The binder covers a patch of bacterial 3-dehydroquinate dehydratase 2 made up of a strand, its flanking loops and neighbouring helices, where nonpolar side chains lie among charged ones.

Target sequence: MHVLVINGPNLNRLGKRQPEVYGSTTLADVEAMVARRADALGVGVSFIQSNHEGELIDAVHNAADHGWPVIINPGGFTHTSVALRDALAEIADGAGFVEVHISNVHAREPFRAHSYLSPIALGVIAGLGVRGYELALEFLADRER

Starting sequence of the 67-residue minibinder: SRYVLIVALNKKKEDGKTIRGYIEVDDDGKEYIEISDKNPDKEFLKEFNKFVRKAKKLLEKAVKENR

In silico complex, binder last:
Amino acid sequence: MHVLVINGPNLNRLGKRQPEVYGSTTLADVEAMVARRADALGVGVSFIQSNHEGELIDAVHNAADHGWPVIINPGGFTHTSVALRDALAEIADGAGFVEVHISNVHAREPFRAHSYLSPIALGVIAGLGVRGYELALEFLADRER
Amino acid sequence: SRYVLIVALNKKKEDGKTIRGYIEVDDDGKEYIEISDKNPDKEFLKEFNKFVRKAKKLLEKAVKENR
């Protein structure tokens, strides 16, 4: 089993931006944590982060071609990118993807009403900080068994 | 709160409709649960409850570590 972990816009600033909301953990720290968990589970993992919608779409297409499940934190594209959603529909018809958010900054509004991705995601996890990526990975690994 | 948990699972049924389980949990442990089908299949409930149990354990751990 191989999982592609995709991080969208601004996630390269994790650990510097709004630590009271997102914590001090960097994207590199997240990748190391997920890689250690993947190794413990006996699954492969690779990572991409981009601020560019087209690069994220290309990464999704690459995962589809390999039959890889996806863990995606789409950043602001959660609420705005029909194009990314349409690319992820191919994953949703196959291996599936899990949508992850580090925080639930919209706790006063139903998150489910505002995500273009959540209706087709296999699962959604928000508000666990960086540990949401680990839960997503464990979930995908458990489904494979 | 930083640790307000949202977990959702979606499962496509044979008729093409999607069953969805959704939970919100705050760091005090208060829950809001919604299942889109009044009679969800037992396999979906088992998977949803397992996923929620794992998420709640991680939430409890995160709350203890970050107090």
């Amino acid at each position: 089993m191989h999982v592609l972990v995709i991080n969208g816009p601004n996630l390269n600033r994790l650990g510097k931006r709004q630590p009271e909301v997102y914590g001090s953990t960097t994207l590199a720290d997240v990748e190391a944590m997920v890689a250690r968990r993947a190794d413990a589970l006996g699954v492969g993992v690779s990572f991409i982060q981009s601020n560019h919608e087209g690069e994220l779409i290309d990464a999704v297409h690459n995962a589809a071609d390999h039959g890889w499940p996806v863990i995606i934190n789409p950043g602001g594209f959660t609420h705005t990118s029909v194009a990314l959603r349409d690319a992820l529909a191919e994953i949703a018809d196959g291996a599936g993807f899990v949508e992850v958010h580090i925080s639930n900054v919209h706790a006063r509004e139903p998150f489910r009403a505002h995500s273009y991705l959540s209706p087709i995601a296999l699962g959604v996890i928000a508000g666990l900080g960086v540990r949401g990526y680990e839960l997503a990975l464990e979930f995908l690994a458990d489904r494979e068994r | 709160s930083r640790y307000v948990l949202i977990v959702a699972l979606n499962k496509k049924k044979e008729d093409g409709k999607t069953i969805r389980g959704y939970i919100e949990v705050d760091d005090d442990g208060k829950e809001y649960i919604e299942i889109s089908d009044k009679n969800p299949d037992k396999e979906f409930l088992k998977e949803f409850n397992k996923f929620v149990r794992k998420a709640k354990k991680l939430l409890e751990k995160a709350v203890k570590e970050n107090r």

The binder's first strand makes backbone hydrogen bonds to target L122, V124 and A126, while its helix lies against the target helix bearing L135 and F139. All structures and outcomes here are computed, and experiments might show otherwise. Each trial is compared with the parent sequence, the best design up to that point.

## Trial 1: R2→M + F51→D

The predicted effect of R2→M + F51→D is a loss of binding. The variant cannot be placed reliably on the target. In the parent sequence, loop residue R2 makes no lasting contact, whereas helix residue F51 rests against target I125, L135 and F139. Burying a carboxylate there is the likelier cause, although neither mutation is tested alone.

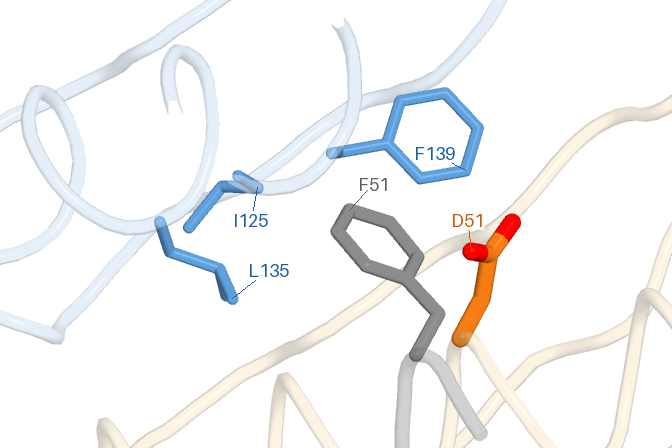
F51→D overlaid on the parent pose, with the old side chain gray, the new one orange, and target I125, L135 and F139 blue. Only one of the repeated predictions is pictured each time, with dashes for its possible hydrogen bonds; the text follows the consensus of the predictions, so the two can differ.

## Trial 2: R2→E + E34→Y

As modelled, R2→E + E34→Y makes little difference to binding. Binder E2 grazes target V105, and tyrosine at position 34, in the third strand, gives up the salt bridge to target R112. That bridge appears dispensable.

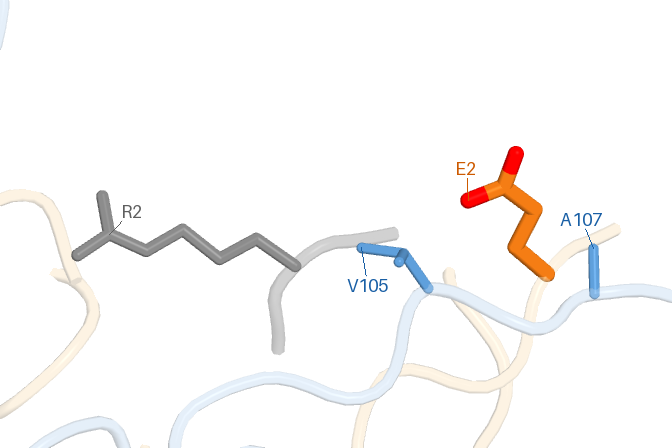
R2→E near target V105 and A107, with the old binder overlaid on the new pose.

## Trial 3: F51→L

For the F51→L variant, binding is expected to improve, and it becomes the parent sequence. Leucine retains target L135 and F139 but no longer packs against I125, and the binder's E34 loses its salt bridge. A smaller nonpolar side chain may seat the helix more comfortably, though the contacts alone do not explain the gain.

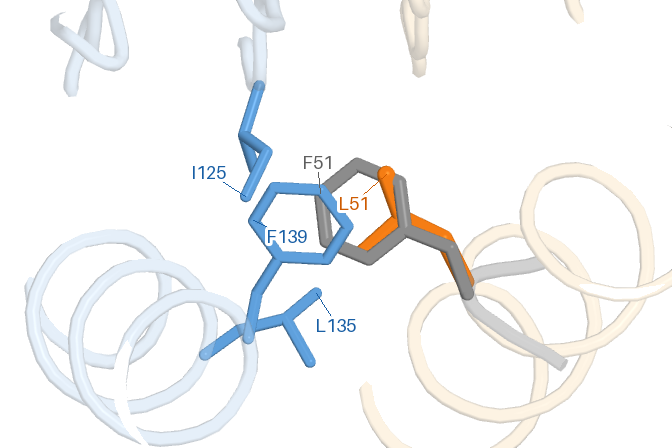
F51→L beside target I125, L135 and F139.

## Trial 4: N10→L + E24→D

N10→L + E24→D carries a large predicted affinity loss, and no dependable bound arrangement emerges. Leucine cannot reproduce the side-chain hydrogen bonds from first-strand N10 to the backbone of target S118 and A121. Aspartate shortens the second-strand side chain that pairs with target R112 in the parent sequence. Either mutation, or both, could be responsible.

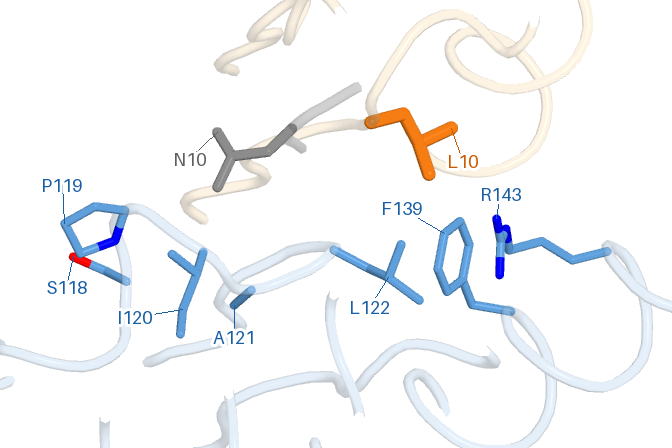
N10→L near target S118, A121 and L122.

## Trial 5: R2→H

Computed binding after R2→H is essentially unchanged. Arginine only brushes target V105, while histidine packs against both V105 and H106, so added contact at this edge seems worth little.

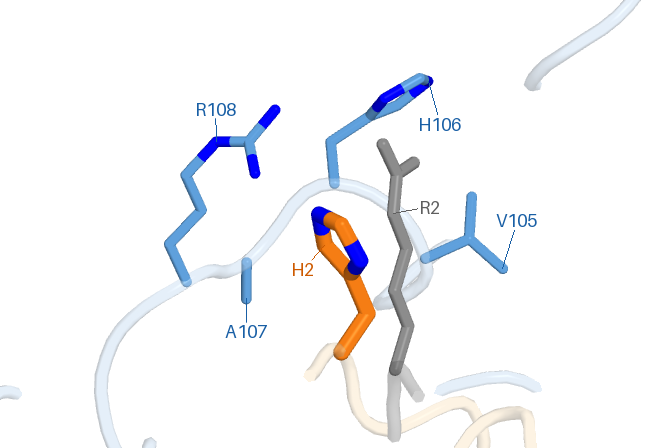
R2→H beside target V105, H106, A107 and R108.

## Trial 6: L9→S

With L9→S in place, the binder is predicted to bind much more loosely. First-strand L9 packs against target F139, whereas serine merely skims L122 and G123. The binder's Y22, E24 and Y32 also lose target R112. A small polar side chain probably leaves the aromatic ring of target F139 poorly covered.

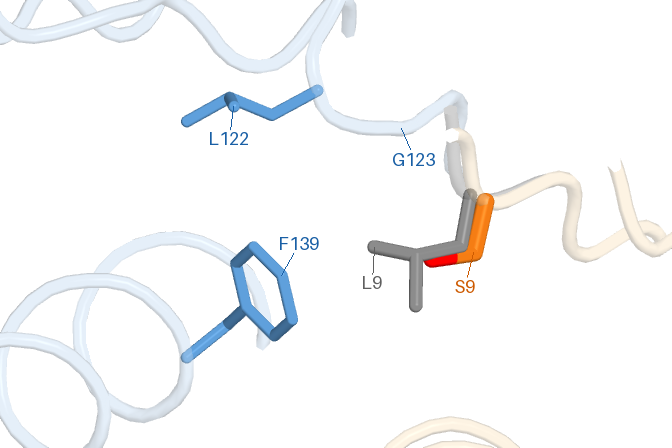
L9→S with target L122, G123 and F139.

## Trial 7: L5→K

The prediction for L5→K is a large loss of binding. Lysine still reaches target L128 from the first strand and adds G127, but binder L58 loses its contact with L128, and E24 and Y32 lose target R112. The charge plausibly disrupts a nonpolar cluster shared by the binder's strand and helix.

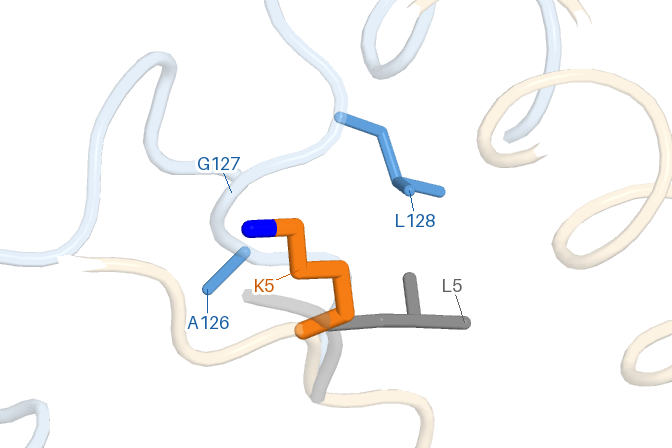
L5→K with target A126, G127 and L128.

## Trial 8: R2→W

R2→W leaves modelled binding about where it was. Tryptophan loses arginine's faint contact with target V105. Elsewhere, binder V4 gains target A107 and binder K54 pairs with target E138, while contacts to target R112 disappear. Position 2 appears tolerant of very different chemistries.

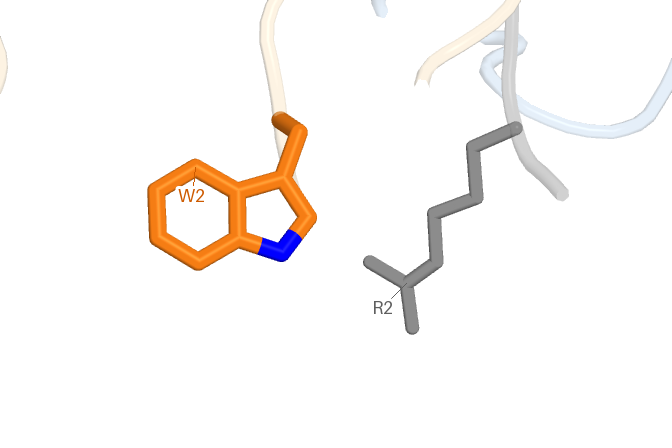
R2→W with the old binder overlaid on the new pose and no target residue close enough to draw.

## Trial 9: R20→K

For the R20→K variant, predicted binding persists largely unchanged. This second-strand arginine lightly touches target R112, S118 and P119, and lysine brushes only P119. Keeping the charge at such a marginal position presumably disturbs little.

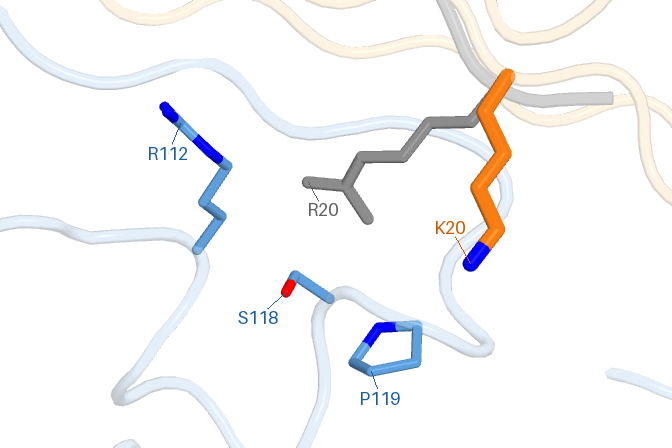
R20→K near target R112, S118 and P119.

## Trial 10: V7→M

V7→M registers as a loss in computed affinity. Valine scarcely meets target V124, while methionine packs against I125. Binder K54 gains target E138 and some contacts to target R112 lapse, but both shifts also occur in neutral variants. The contacts offer no clear explanation; β-branched valine may simply support the first strand better.

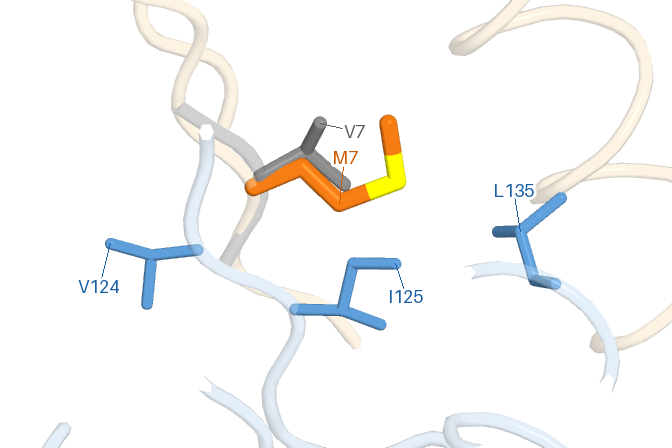
V7→M with target V124, I125 and L135.

## Trial 11: V4→L + A8→N

Predicted binding after V4→L + A8→N is sharply reduced. In the first strand, position 4 trades light contact with target A126 and G127 for packing against N104. Binder N8 keeps alanine's backbone hydrogen bond and packing with target V124. A polar amide against that valine may be costly, but the pair does not isolate this effect.

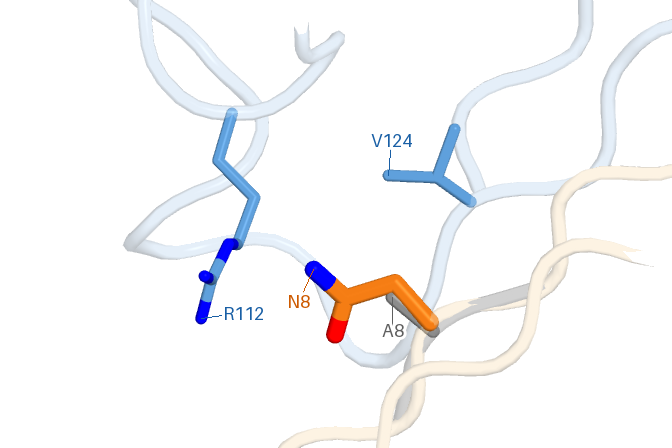
A8→N beside target R112 and V124.

## Trial 12: N10→F

Once N10→F is introduced, the binder is expected to bind much as before. Phenylalanine forfeits the hydrogen bonds to target S118 and A121, packs against S118 and G123, and keeps the backbone bond to L122. New packing may compensate, so the missing side-chain bonds alone are an incomplete explanation for trial 4.

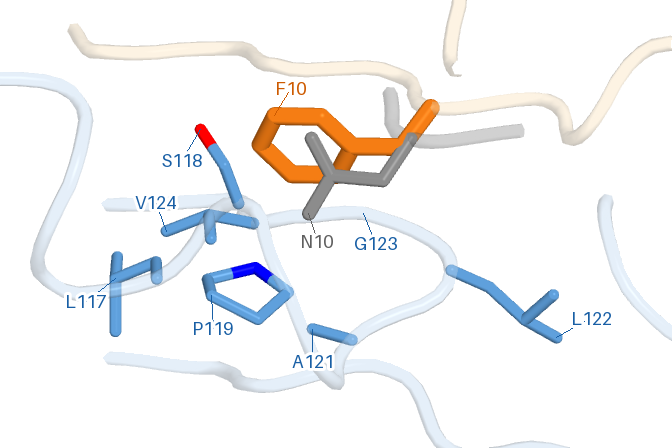
N10→F among target S118, A121, L122 and G123.

## Trial 13: A8→I + L59→F

The computed result for A8→I + L59→F is a large gain in binding, and both mutations enter the parent sequence. Isoleucine preserves the backbone bond and packing with target V124 and also reaches F111. On the binder helix, F59 packs against target L128, where leucine only grazed G127 and L128. Both larger side chains plausibly fill nonpolar space, though their contributions cannot be separated. The gain comes despite lost contacts to target R112.

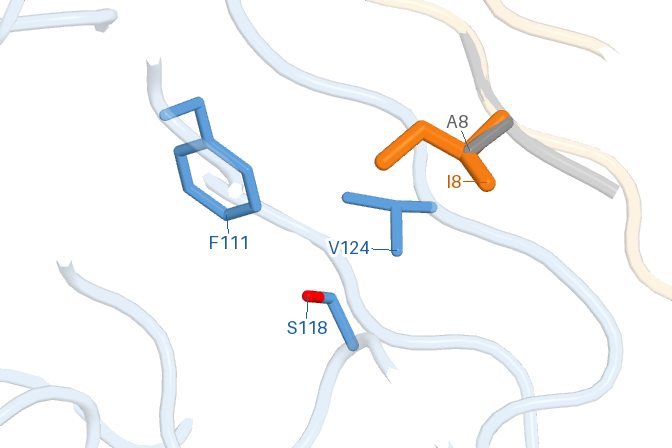
A8→I with target F111, S118 and V124.

## Trial 14: A62→F

A62→F is predicted to make the binder bind better, and it is carried forward. Alanine at this helix position has no stable contact, whereas phenylalanine reaches target L128 and G129. The ring probably extends the nonpolar cluster formed by binder L5, L58 and F59, outweighing the lost salt bridge between binder K54 and target E138.

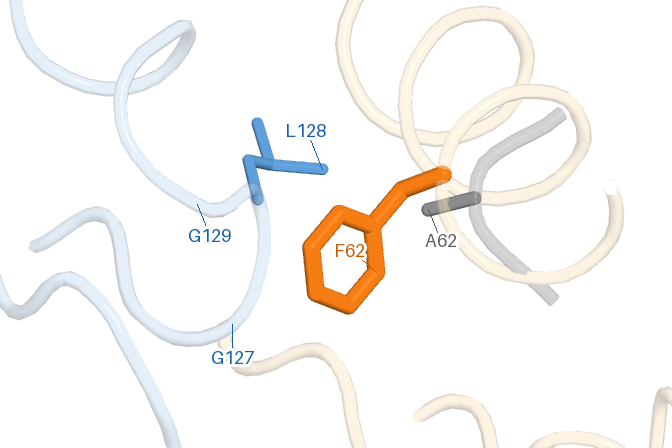
A62→F beside target G127, L128 and G129.

## Trial 15: L9→M

For the L9→M variant, modelled binding holds steady, so the parent sequence keeps leucine. Methionine also packs against target F139, although binder E47 ceases to. Together with the serine result, this suggests that position 9 needs a nonpolar side chain long enough to reach the ring.

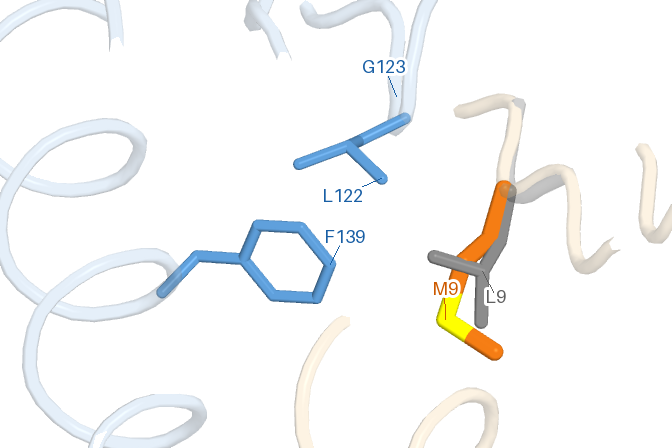
L9→M with target L122, G123 and F139.

## Trial 16: E47→N

E47→N appears neutral for predicted affinity. This helix glutamate lies against target F139 and forms a salt bridge with R143, and asparagine maintains neither contact. The ion pair may contribute little because water competes for both charges.

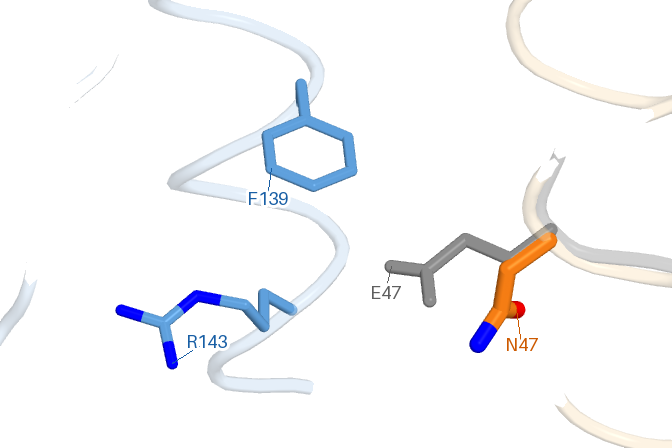
E47→N near target F139 and R143.

## Trial 17: V4→M + L51→K

Binding after V4→M + L51→K is predicted to be far weaker. Binder M4 makes the same glancing contacts as valine. K51 keeps target F139 but leaves L135 and pairs with D142, while binder K50 loses its own bridge to D142 and E47 loses target F139 and R143. As in trial 1, charge at position 51 is the likely problem, though again it is not isolated.

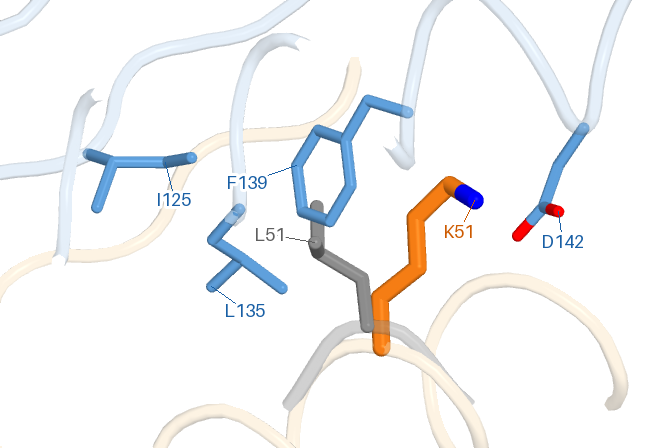
L51→K with target I125, L135, F139 and D142.

## Trial 18: V4→F

With V4→F in place, expected binding stays about the same, and the mutation is not retained. Phenylalanine exchanges slight contacts with target N104, A126 and G127 for packing against A107, while binder L58 loses target R131. Extra bulk here brings no evident benefit.

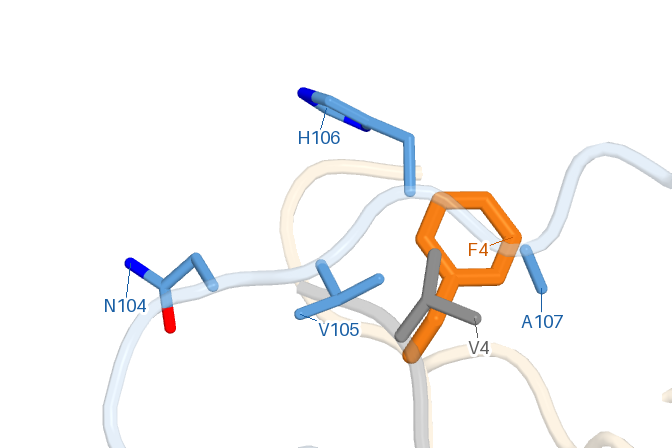
V4→F near target N104, V105, H106 and A107.

## What the predictions favor

The best design carries A8→I + F51→L + L59→F + A62→F. Its interface is modelled with confidence, and it is predicted to bind far better than the starting sequence.

Final sequence: SRYVLIVILNKKKEDGKTIRGYIEVDDDGKEYIEISDKNPDKEFLKEFNKLVRKAKKLFEKFVKENR

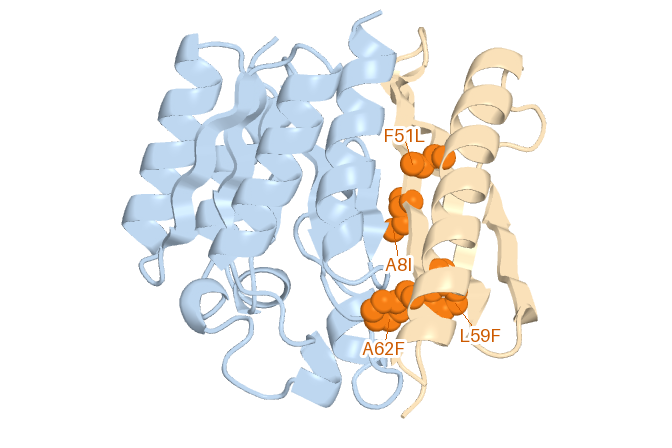
The final complex, with the target pale blue, the binder pale orange and side chains that differ from the start as orange spheres.

The predictions favor a binder strand that hydrogen-bonds to the backbone of target L122, V124 and A126 and supplies nonpolar side chains: leucine at position 5 for target L128, isoleucine at 8 for target V124, and leucine or methionine at 9 for target F139. Valine is preferred to methionine at 7, while 10 accepts asparagine or phenylalanine. On the binder helix, they favor leucine at 51 against target L135 and F139, with L58 and phenylalanines at 59 and 62 gathered around target L128. The evidence for I8 and F59 is joint.

Binder positions 2, 4, 20, 34 and 47 tolerate substitution, and salt bridges to target R112 and R143 seem to add little. The changes to avoid are charged or polar side chains at binder positions 5 and 9 and, judging from paired mutations, at 8 and 51.